The target is an AlpA family phage regulatory protein from Enterobacterales, or possibly one domain of it.

Target sequence: MNTTDTTDTTNAPSPLDEPLVDMKFITQFTGSTDKWFYKQIQEGKFPKPIKLGRSSRWQKSQVEAWLQARIDESCE

Starting antibody Fv, with heavy (H:) and light (L:) chains each numbered sequentially: VH: QVQLQQSGGGSVKPGGSLKLSCSASGFTYDTGWMSWVRQTPEKRLEWVASMENDGSAYYPDTVKGRFTISRDTVKNIVYLQMSSLRSEDTAMYYCVRMNAMSSYWGQGTTVTVSS VL: DVLLTQTPLSLPVSLGEQASISCRSSQSLLDSYGYNYLEWYLQKPGQSPKLLIYKASSRYSGVPDRFSGSGSGTDFTLKISRVEAEDLGIYYCFQNLYNTKTFGGGTKLEIK

Computed backbone of the complex, before any changes:
Amino acid sequence: MNTTDTTDTTNAPSPLDEPLVDMKFITQFTGSTDKWFYKQIQEGKFPKPIKLGRSSRWQKSQVEAWLQARIDESCE
Amino acid sequence: QVQLQQSGGGSVKPGGSLKLSCSASGFTYDTGWMSWVRQTPEKRLEWVASMENDGSAYYPDTVKGRFTISRDTVKNIVYLQMSSLRSEDTAMYYCVRMNAMSSYWGQGTTVTVSS
Amino acid sequence: DVLLTQTPLSLPVSLGEQASISCRSSQSLLDSYGYNYLEWYLQKPGQSPKLLIYKASSRYSGVPDRFSGSGSGTDFTLKISRVEAEDLGIYYCFQNLYNTKTFGGGTKLEIK
């Protein structure tokens, strides 16, 4: 998985300790598709984004917790 | 119950072709990103293909141009088309669903390439 | 391409002893969010590989707490605090940060 990394620093005013991630991160992290996640948002099964202008962001911890819950369900 | 069910292996002469299949079921989330990993007779594990969530495919140089990963999104099946097979392609082939926090492996399918 | 070098290649132990396996990556596996995309797998005879550790140090569901992973960036270690017979097999490290995926060469854990 490539990092998205090159240099475009958006300086959020502190104390933002919680990383915000975008849909590209979510699809790379979970292995699911953006189309599928937007459907989940419509159905209330995935958190709605934080809107930053035209950009959508989520808290990293929300994404991790969501994925952990799906893993736990799949192991039952 | 999560399952990755594989089929399509077998024996073939050098230069031949095989197509492997992997059917995913029981996931509570999209299984759009899949990989193929092979295990050589020497027990080395080698990644040989991935399809990312956007449909992009990636391969190591050892198989690039000879192997093609593809999928049927309706049936939730991923394939590995193998062409121009060589004796060093002899291995157990696994389909794998992985993300940053988990992986699920199919049962494995043997491919033997020998003259 | 990212090279993962495991050491040792063979690790004989007595039951109840500690085992330690090293994996070194030719490139950093740490992403910009602080995740190390390094995994450890165990393959027991006759089975497919099974995930033990993800994110360098997180135990996968059902993995006993005698397994621990550590390290960051390029240097990683798997430790087994007290080896049991069920722990024998081949251990692999694996990186999943880059588009090309890489396994280490494997470490066979066996009875001394």

Every structure and every verdict on binding here comes from computation, not from experiment.

## Design 1

What does H:G32T + L:Y33F + L:Y98K do to the starting antibody?

Prediction: It is predicted to diminish binding, and no reliable pose emerges. In the parent, L:Tyr33 of CDR-L1 lies against target Val21 and Phe25, and its backbone hydrogen-bonds to target Lys60. H:Gly32 grazes target Gly31, while L:Tyr98 has no lasting contact. Phenylalanine keeps the ring, so the cause is unclear.

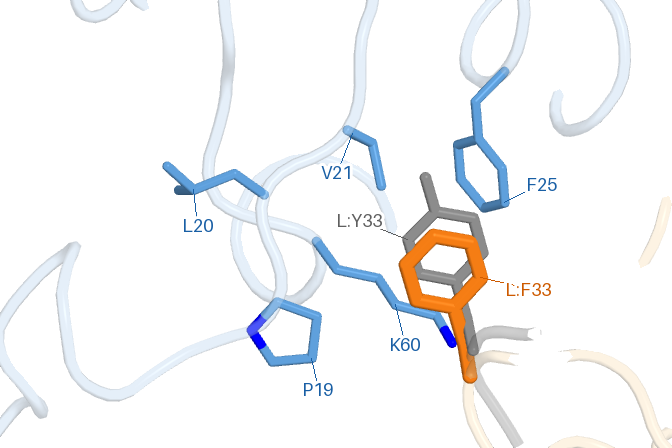
L:Y33F near target Val21, Phe25 and Lys60, with the old side chain gray, the new one orange and the target blue. In every panel, a dashed line is a polar contact in that particular model; the description keeps to bonds found in a majority of the models.

## Design 2

How does H:D54S + H:N99D + L:D31E fare?

Prediction: This design is predicted to stabilize the complex, and becomes the parent. In CDR-H3, H:Asp99 keeps asparagine's contacts with target Thr30 and Leu67. The longer L:Glu31 packs against target Phe25, which aspartate only brushed, and H:Ser54 just reaches target Thr33. H:Gly32 and H:Asn53 gain backbone hydrogen bonds to target Gly31, suggesting a closer fit, though no single edit can be credited.

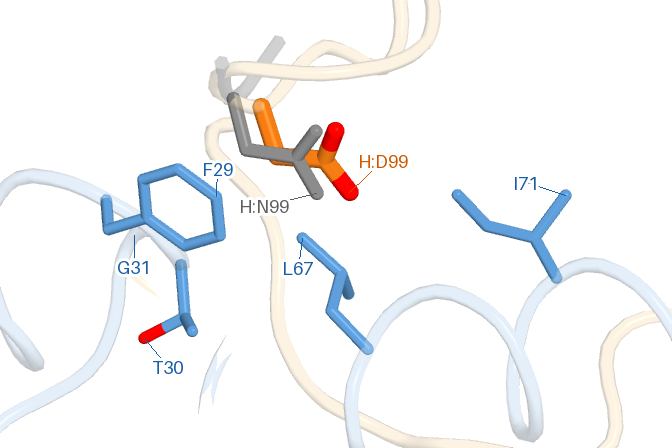
H:N99D with target Phe29, Thr30 and Leu67.

## Design 3

What follows from H:G26A + H:E52D + L:Y33R?

Prediction: The edits are computed to be strongly unfavorable, leaving no trustworthy pose. H:Gly26 and H:Glu52 have only glancing contacts in the parent, but L:Tyr33 covers target Val21, Asp22 and Phe25 and hydrogen-bonds to Asp22. Arginine could pair with that aspartate, yet may be a poor substitute for a ring on the hydrophobic residues.

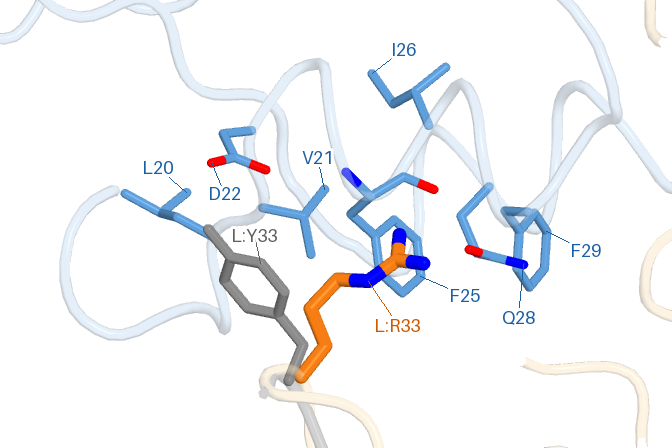
L:Y33R laid onto the parent's pose, near target Val21, Asp22 and Phe25.

## Design 4

What about H:T31I + H:A100K, in CDR-H1 and CDR-H3?

Prediction: The pair is predicted to be neutral, and the parent stays. H:Lys100 preserves alanine's packing and backbone hydrogen bond with target Phe29. The pose shifts, however: H:Thr31 touched target Thr30, Ser32, Trp36 and Trp66, whereas H:Ile31 only skims target Gly31. H:Tyr29 now reaches both tryptophans, perhaps compensating.

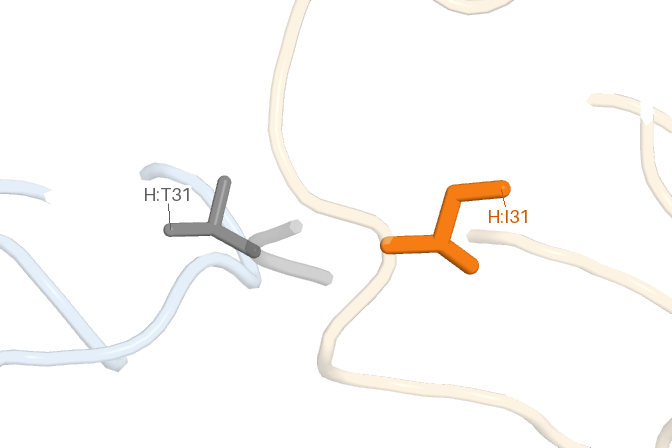
H:T31I, with the old binder laid onto the new pose and no target residue close enough to draw.

## Design 5

And H:T31I + H:A100F?

Prediction: This pair is predicted to be severely damaging, with no dependable pose. It differs from design 4 only at H:100, so phenylalanine accounts for the gap. A rigid ring may not fit where the backbone bonds to target Phe29, whereas flexible lysine can bend away.

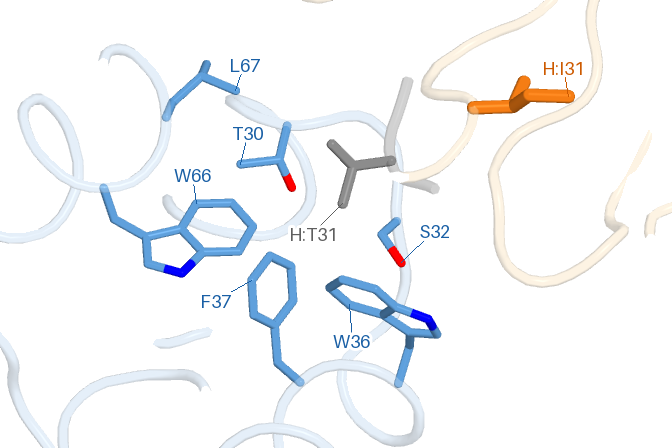
H:T31I laid onto the parent's pose, near target Thr30, Trp36 and Trp66.

## Design 6

Where does H:T28S + H:A100I + H:M101L lead?

Prediction: It is predicted to destabilize the complex greatly, and the binder cannot be placed with confidence. The parent's H:Thr28 hydrogen-bonds to target Ser74, and H:Met101 nestles against target Phe29, Leu67 and Gln68. Branched side chains at H:100 and H:101 may crowd this patch, though the edits are not separated.

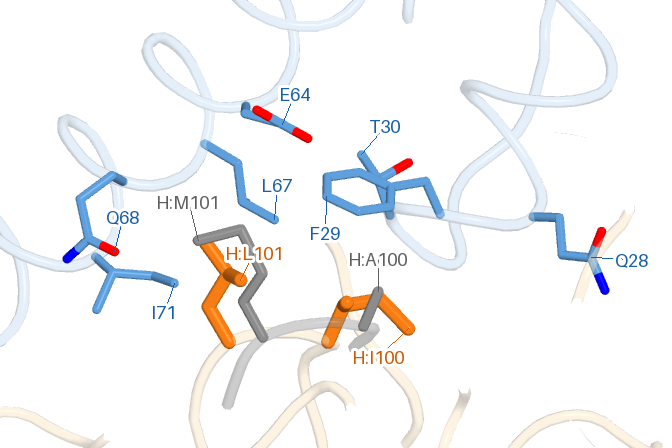
H:A100I + H:M101L with target Phe29, Leu67 and Gln68.

## Design 7

What is the effect of H:D99V + L:Y33W + L:Y35D?

Prediction: The combination is predicted to be deleterious. H:Val99 leaves target Thr30 and Leu67, and H:Ala100 loses its backbone bond to target Phe29. L:Trp33 still covers target Val21 and Phe25 but drops the bond to Asp22. L:Tyr35 packed against target Phe25 and Phe29 and hydrogen-bonded to Glu64. Its replacement, L:Asp35, forms a salt bridge with target Lys60 but sits near Glu64, where repulsion probably offsets the attraction.

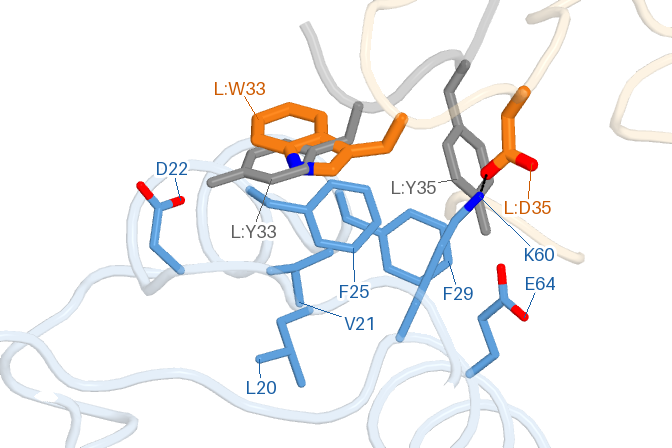
L:Y33W + L:Y35D with target Val21, Phe25, Lys60 and Glu64.

## Design 8

How does the complex respond to H:G32D + L:Y33F + L:Y35D?

Prediction: Binding is predicted to diminish sharply, and no credible pose remains. The parent's H:Gly32 makes backbone hydrogen bonds with target Thr30 and Gly31, an approach that may leave little room for a side chain. The light-chain edits also remove both tyrosine hydroxyls from beside target Asp22 and Glu64.

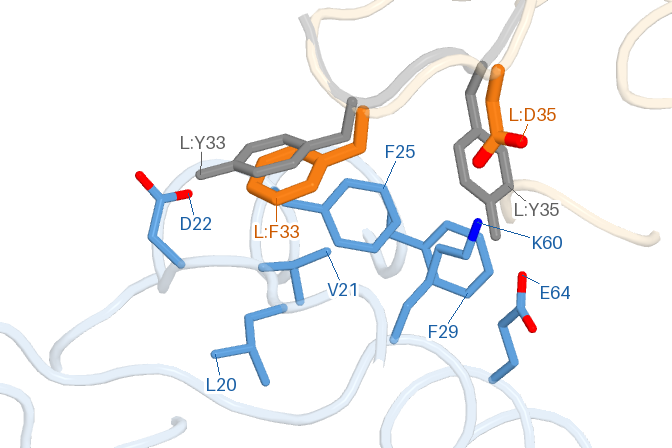
L:Y33F + L:Y35D laid onto the parent's pose, near target Asp22, Phe25 and Glu64.

## Design 9

What comes of H:F27Y + L:Y37F + L:L97A?

Prediction: The result is computed to be unfavorable. H:Tyr27, like phenylalanine, scarcely meets target Ser74. L:Phe37 keeps tyrosine's contact with target Gln28 and adds Phe29, but L:Ala97 in CDR-L3 loses the backbone bond to Gln28. L:Tyr35 also loses its bond to target Glu64, so the polar losses may outweigh the added packing.

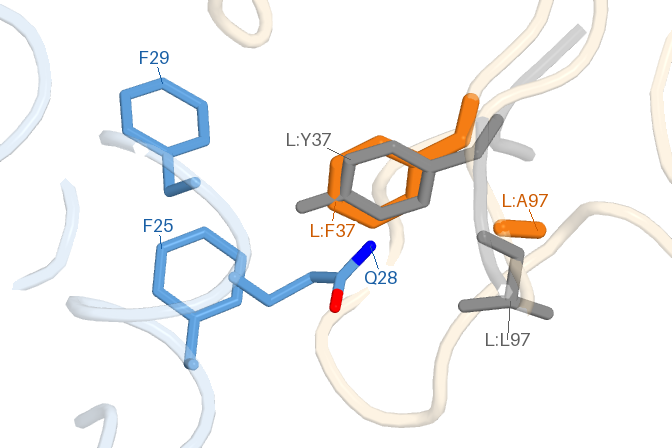
L:Y37F + L:L97A with target Phe25, Gln28 and Phe29.

## Design 10

What happens with H:T31P + L:L97S?

Prediction: These edits are predicted to destabilize the complex. H:Pro31 gives up threonine's contacts, including target Trp36 and Trp66, and neighboring H:Gly32 loses its backbone bond to target Thr30. Proline's constrained backbone may reshape the loop. L:Ser97, meanwhile, loses hold of target Gln28.

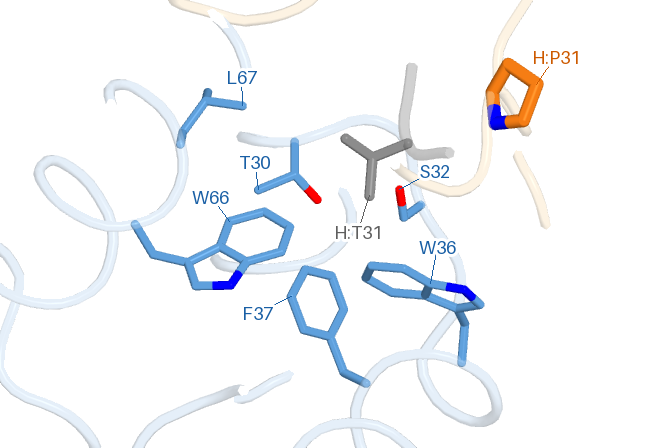
H:T31P with target Thr30, Trp36 and Trp66.

## Design 11

How should H:Y29D + L:Y33E turn out?

Prediction: The pair is predicted to be highly deleterious, yielding no reliable pose. In the parent, H:Tyr29 of CDR-H1 rests on target Arg70 and Ile71. Both edits trade a broad ring for a smaller charged group, and L:Glu33 would probably face the like charge of target Asp22.

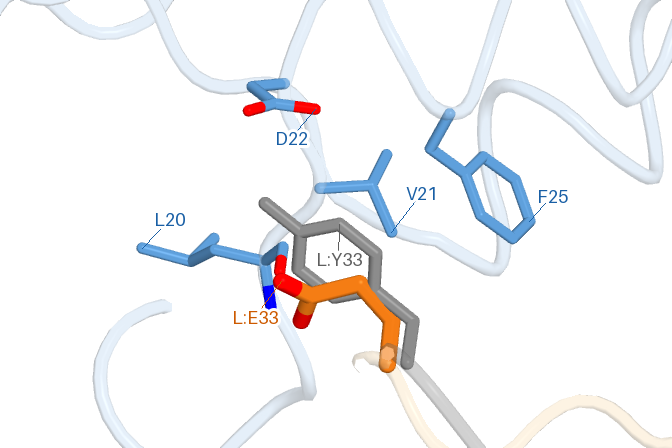
L:Y33E with target Val21, Asp22 and Phe25.

## Design 12

What does H:Y29S + L:Y37V bring?

Prediction: It is computed to be very unfavorable, and the pose is uncertain. Serine and valine are likely too short to replace the tyrosines' packing, at H:29 against target Arg70 and Ile71 and at L:37 against target Gln28. Either loss could be responsible.

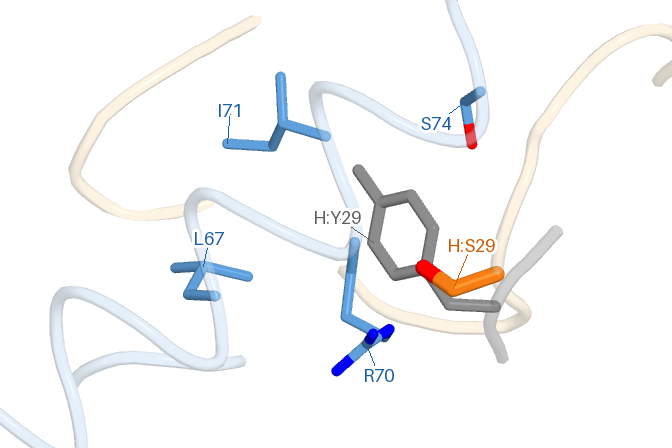
H:Y29S laid onto the parent's pose, near target Arg70 and Ile71.

## Design 13

Consider H:W33S + H:D99F + H:A100S: what changes?

Prediction: A large loss of binding is predicted, with no convincing pose. Serine removes the H:Trp33 ring that lay over target Gly31. Phenylalanine may overfill the space by target Thr30 and Leu67, while H:Ser100 adds a hydroxyl beside target Phe29. Their shares cannot be told apart.

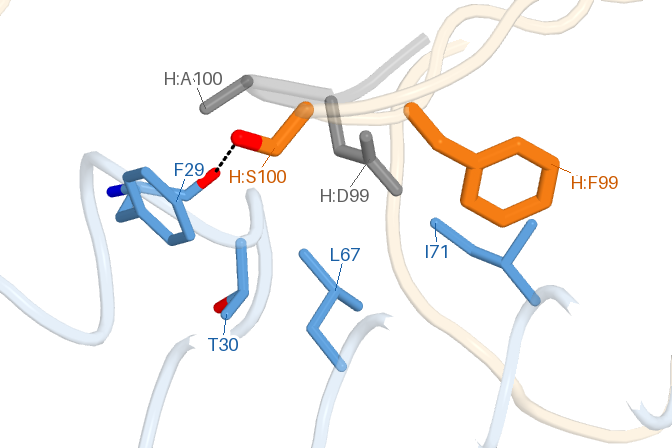
H:D99F + H:A100S with target Phe29, Thr30 and Leu67.

## Design 14

How does H:T28E + H:D30G + L:Y33R compare with the parent?

Prediction: It is predicted to be far more weakly bound, without a dependable pose. H:Glu28 would bring a negative charge near target Glu73, where threonine packed, and H:Gly30 removes the side chain that touched target Trp36. As in design 3, L:Arg33 takes the ring away from target Val21 and Phe25.

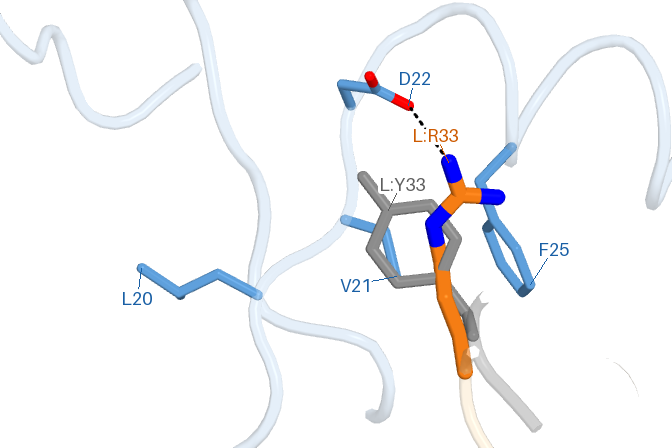
L:Y33R with target Val21, Asp22 and Phe25.

## Design 15

What results from H:G32R + H:S54E?

Prediction: The edits are predicted to be damaging. H:Arg32 loses glycine's backbone bonds to target Thr30 and Gly31 and finds no stable partner. H:Thr28 and H:Thr31 lose contacts too, as if the larger residue pushes CDR-H1 away. In CDR-H2, H:Glu54 merely trades a faint touch on target Thr33 for one on Lys35.

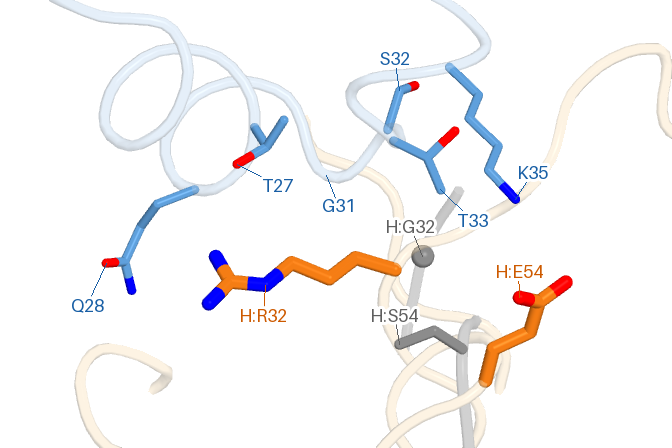
H:G32R + H:S54E, with the old binder laid onto the new pose, near target Gly31, Thr33 and Lys35.

## Design 16

What about H:T31I + H:D99T + H:A100K?

Prediction: This design is predicted to boost binding, and becomes the parent. H:Ile31 packs against target Thr30, Trp36, Trp66 and Arg70, a largely nonpolar setting that suits it. H:Thr99 holds target Thr30 and Leu67, and H:Lys100 keeps the backbone bond to target Phe29. Only H:D99T separates this from design 4, so threonine makes the difference in this background, perhaps by removing a charge beside Leu67.

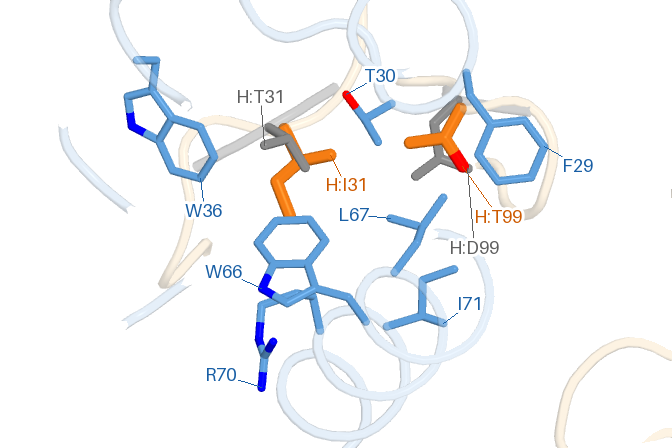
H:T31I + H:D99T with target Thr30, Trp36, Trp66 and Leu67.

## Design 17

What does H:S54D + L:Y35N do?

Prediction: The pair is predicted to be beneficial and is carried forward as the parent. L:Asn35 gives up tyrosine's packing on target Phe25 and Phe29 but hydrogen-bonds to both Lys60 and Glu64. Unlike aspartate, a neutral amide can serve both charges without repulsion. The restored H:Asp54 makes no persistent contact, so L:Asn35 is the likelier, though unproven, contributor.

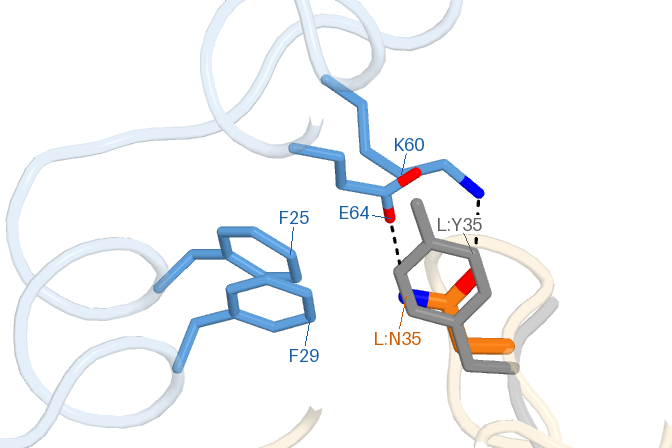
L:Y35N with target Phe29, Lys60 and Glu64.

## Design 18

How does H:T99W + L:Y60N fare?

Prediction: It is predicted to destabilize the complex severely, leaving no reliable pose. L:Tyr60 in CDR-L2 only brushes target Ile71 in the parent, so suspicion falls on H:Trp99. Like phenylalanine in design 13, it is probably too large for the space beside target Thr30 and Leu67.

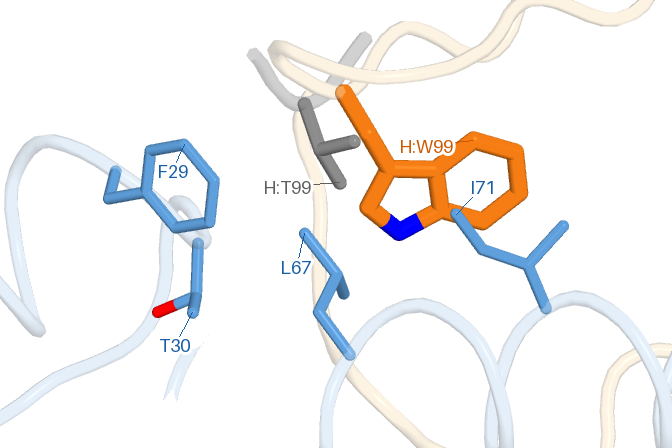
H:T99W with target Phe29, Thr30 and Leu67.

## What this target wants

Design 17 is the best overall, with a confidently modelled interface and far better predicted binding than the start. It carries H:T31I + H:N99T + H:A100K + L:D31E + L:Y35N.

Final sequence: VH: QVQLQQSGGGSVKPGGSLKLSCSASGFTYDIGWMSWVRQTPEKRLEWVASMENDGSAYYPDTVKGRFTISRDTVKNIVYLQMSSLRSEDTAMYYCVRMTKMSSYWGQGTTVTVSS VL: DVLLTQTPLSLPVSLGEQASISCRSSQSLLESYGNNYLEWYLQKPGQSPKLLIYKASSRYSGVPDRFSGSGSGTDFTLKISRVEAEDLGIYYCFQNLYNTKTFGGGTKLEIK

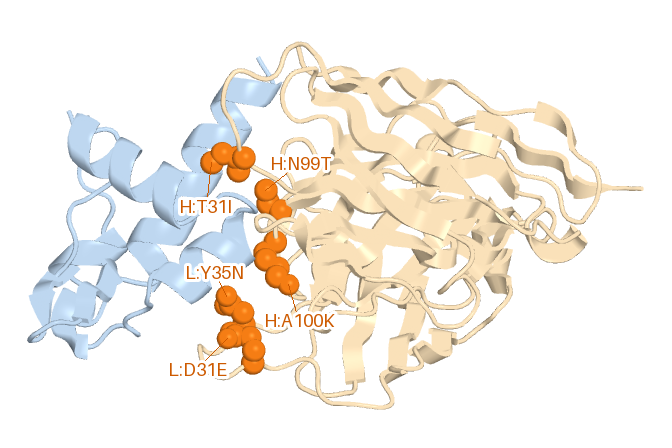
The final complex, with the target pale blue, the binder pale orange and side chains changed from the start as orange spheres.

In the heavy chain, the predictions favor isoleucine at H:31 against target Trp36 and Trp66, glycine at H:32 for a close backbone approach, and the ring of H:Trp33 over target Gly31. CDR-H3 does best with compact, uncharged threonine at H:99, alanine or lysine at H:100 bonding through its backbone to target Phe29, and methionine at H:101 against target Phe29 and Leu67.

In the light chain, they favor tyrosine at L:33 on target Val21 and Phe25, neutral asparagine at L:35 between target Lys60 and Glu64, and tyrosine at L:37 on target Phe29. L:Lys55 supplies a salt bridge to target Glu64.

They disfavor aromatic rings at H:99 or H:100, side chains at H:32, proline at H:31, shrinking H:Tyr29, and charged residues at L:33 or aspartate at L:35. Most of these edits come in combination, so each warning is an inference.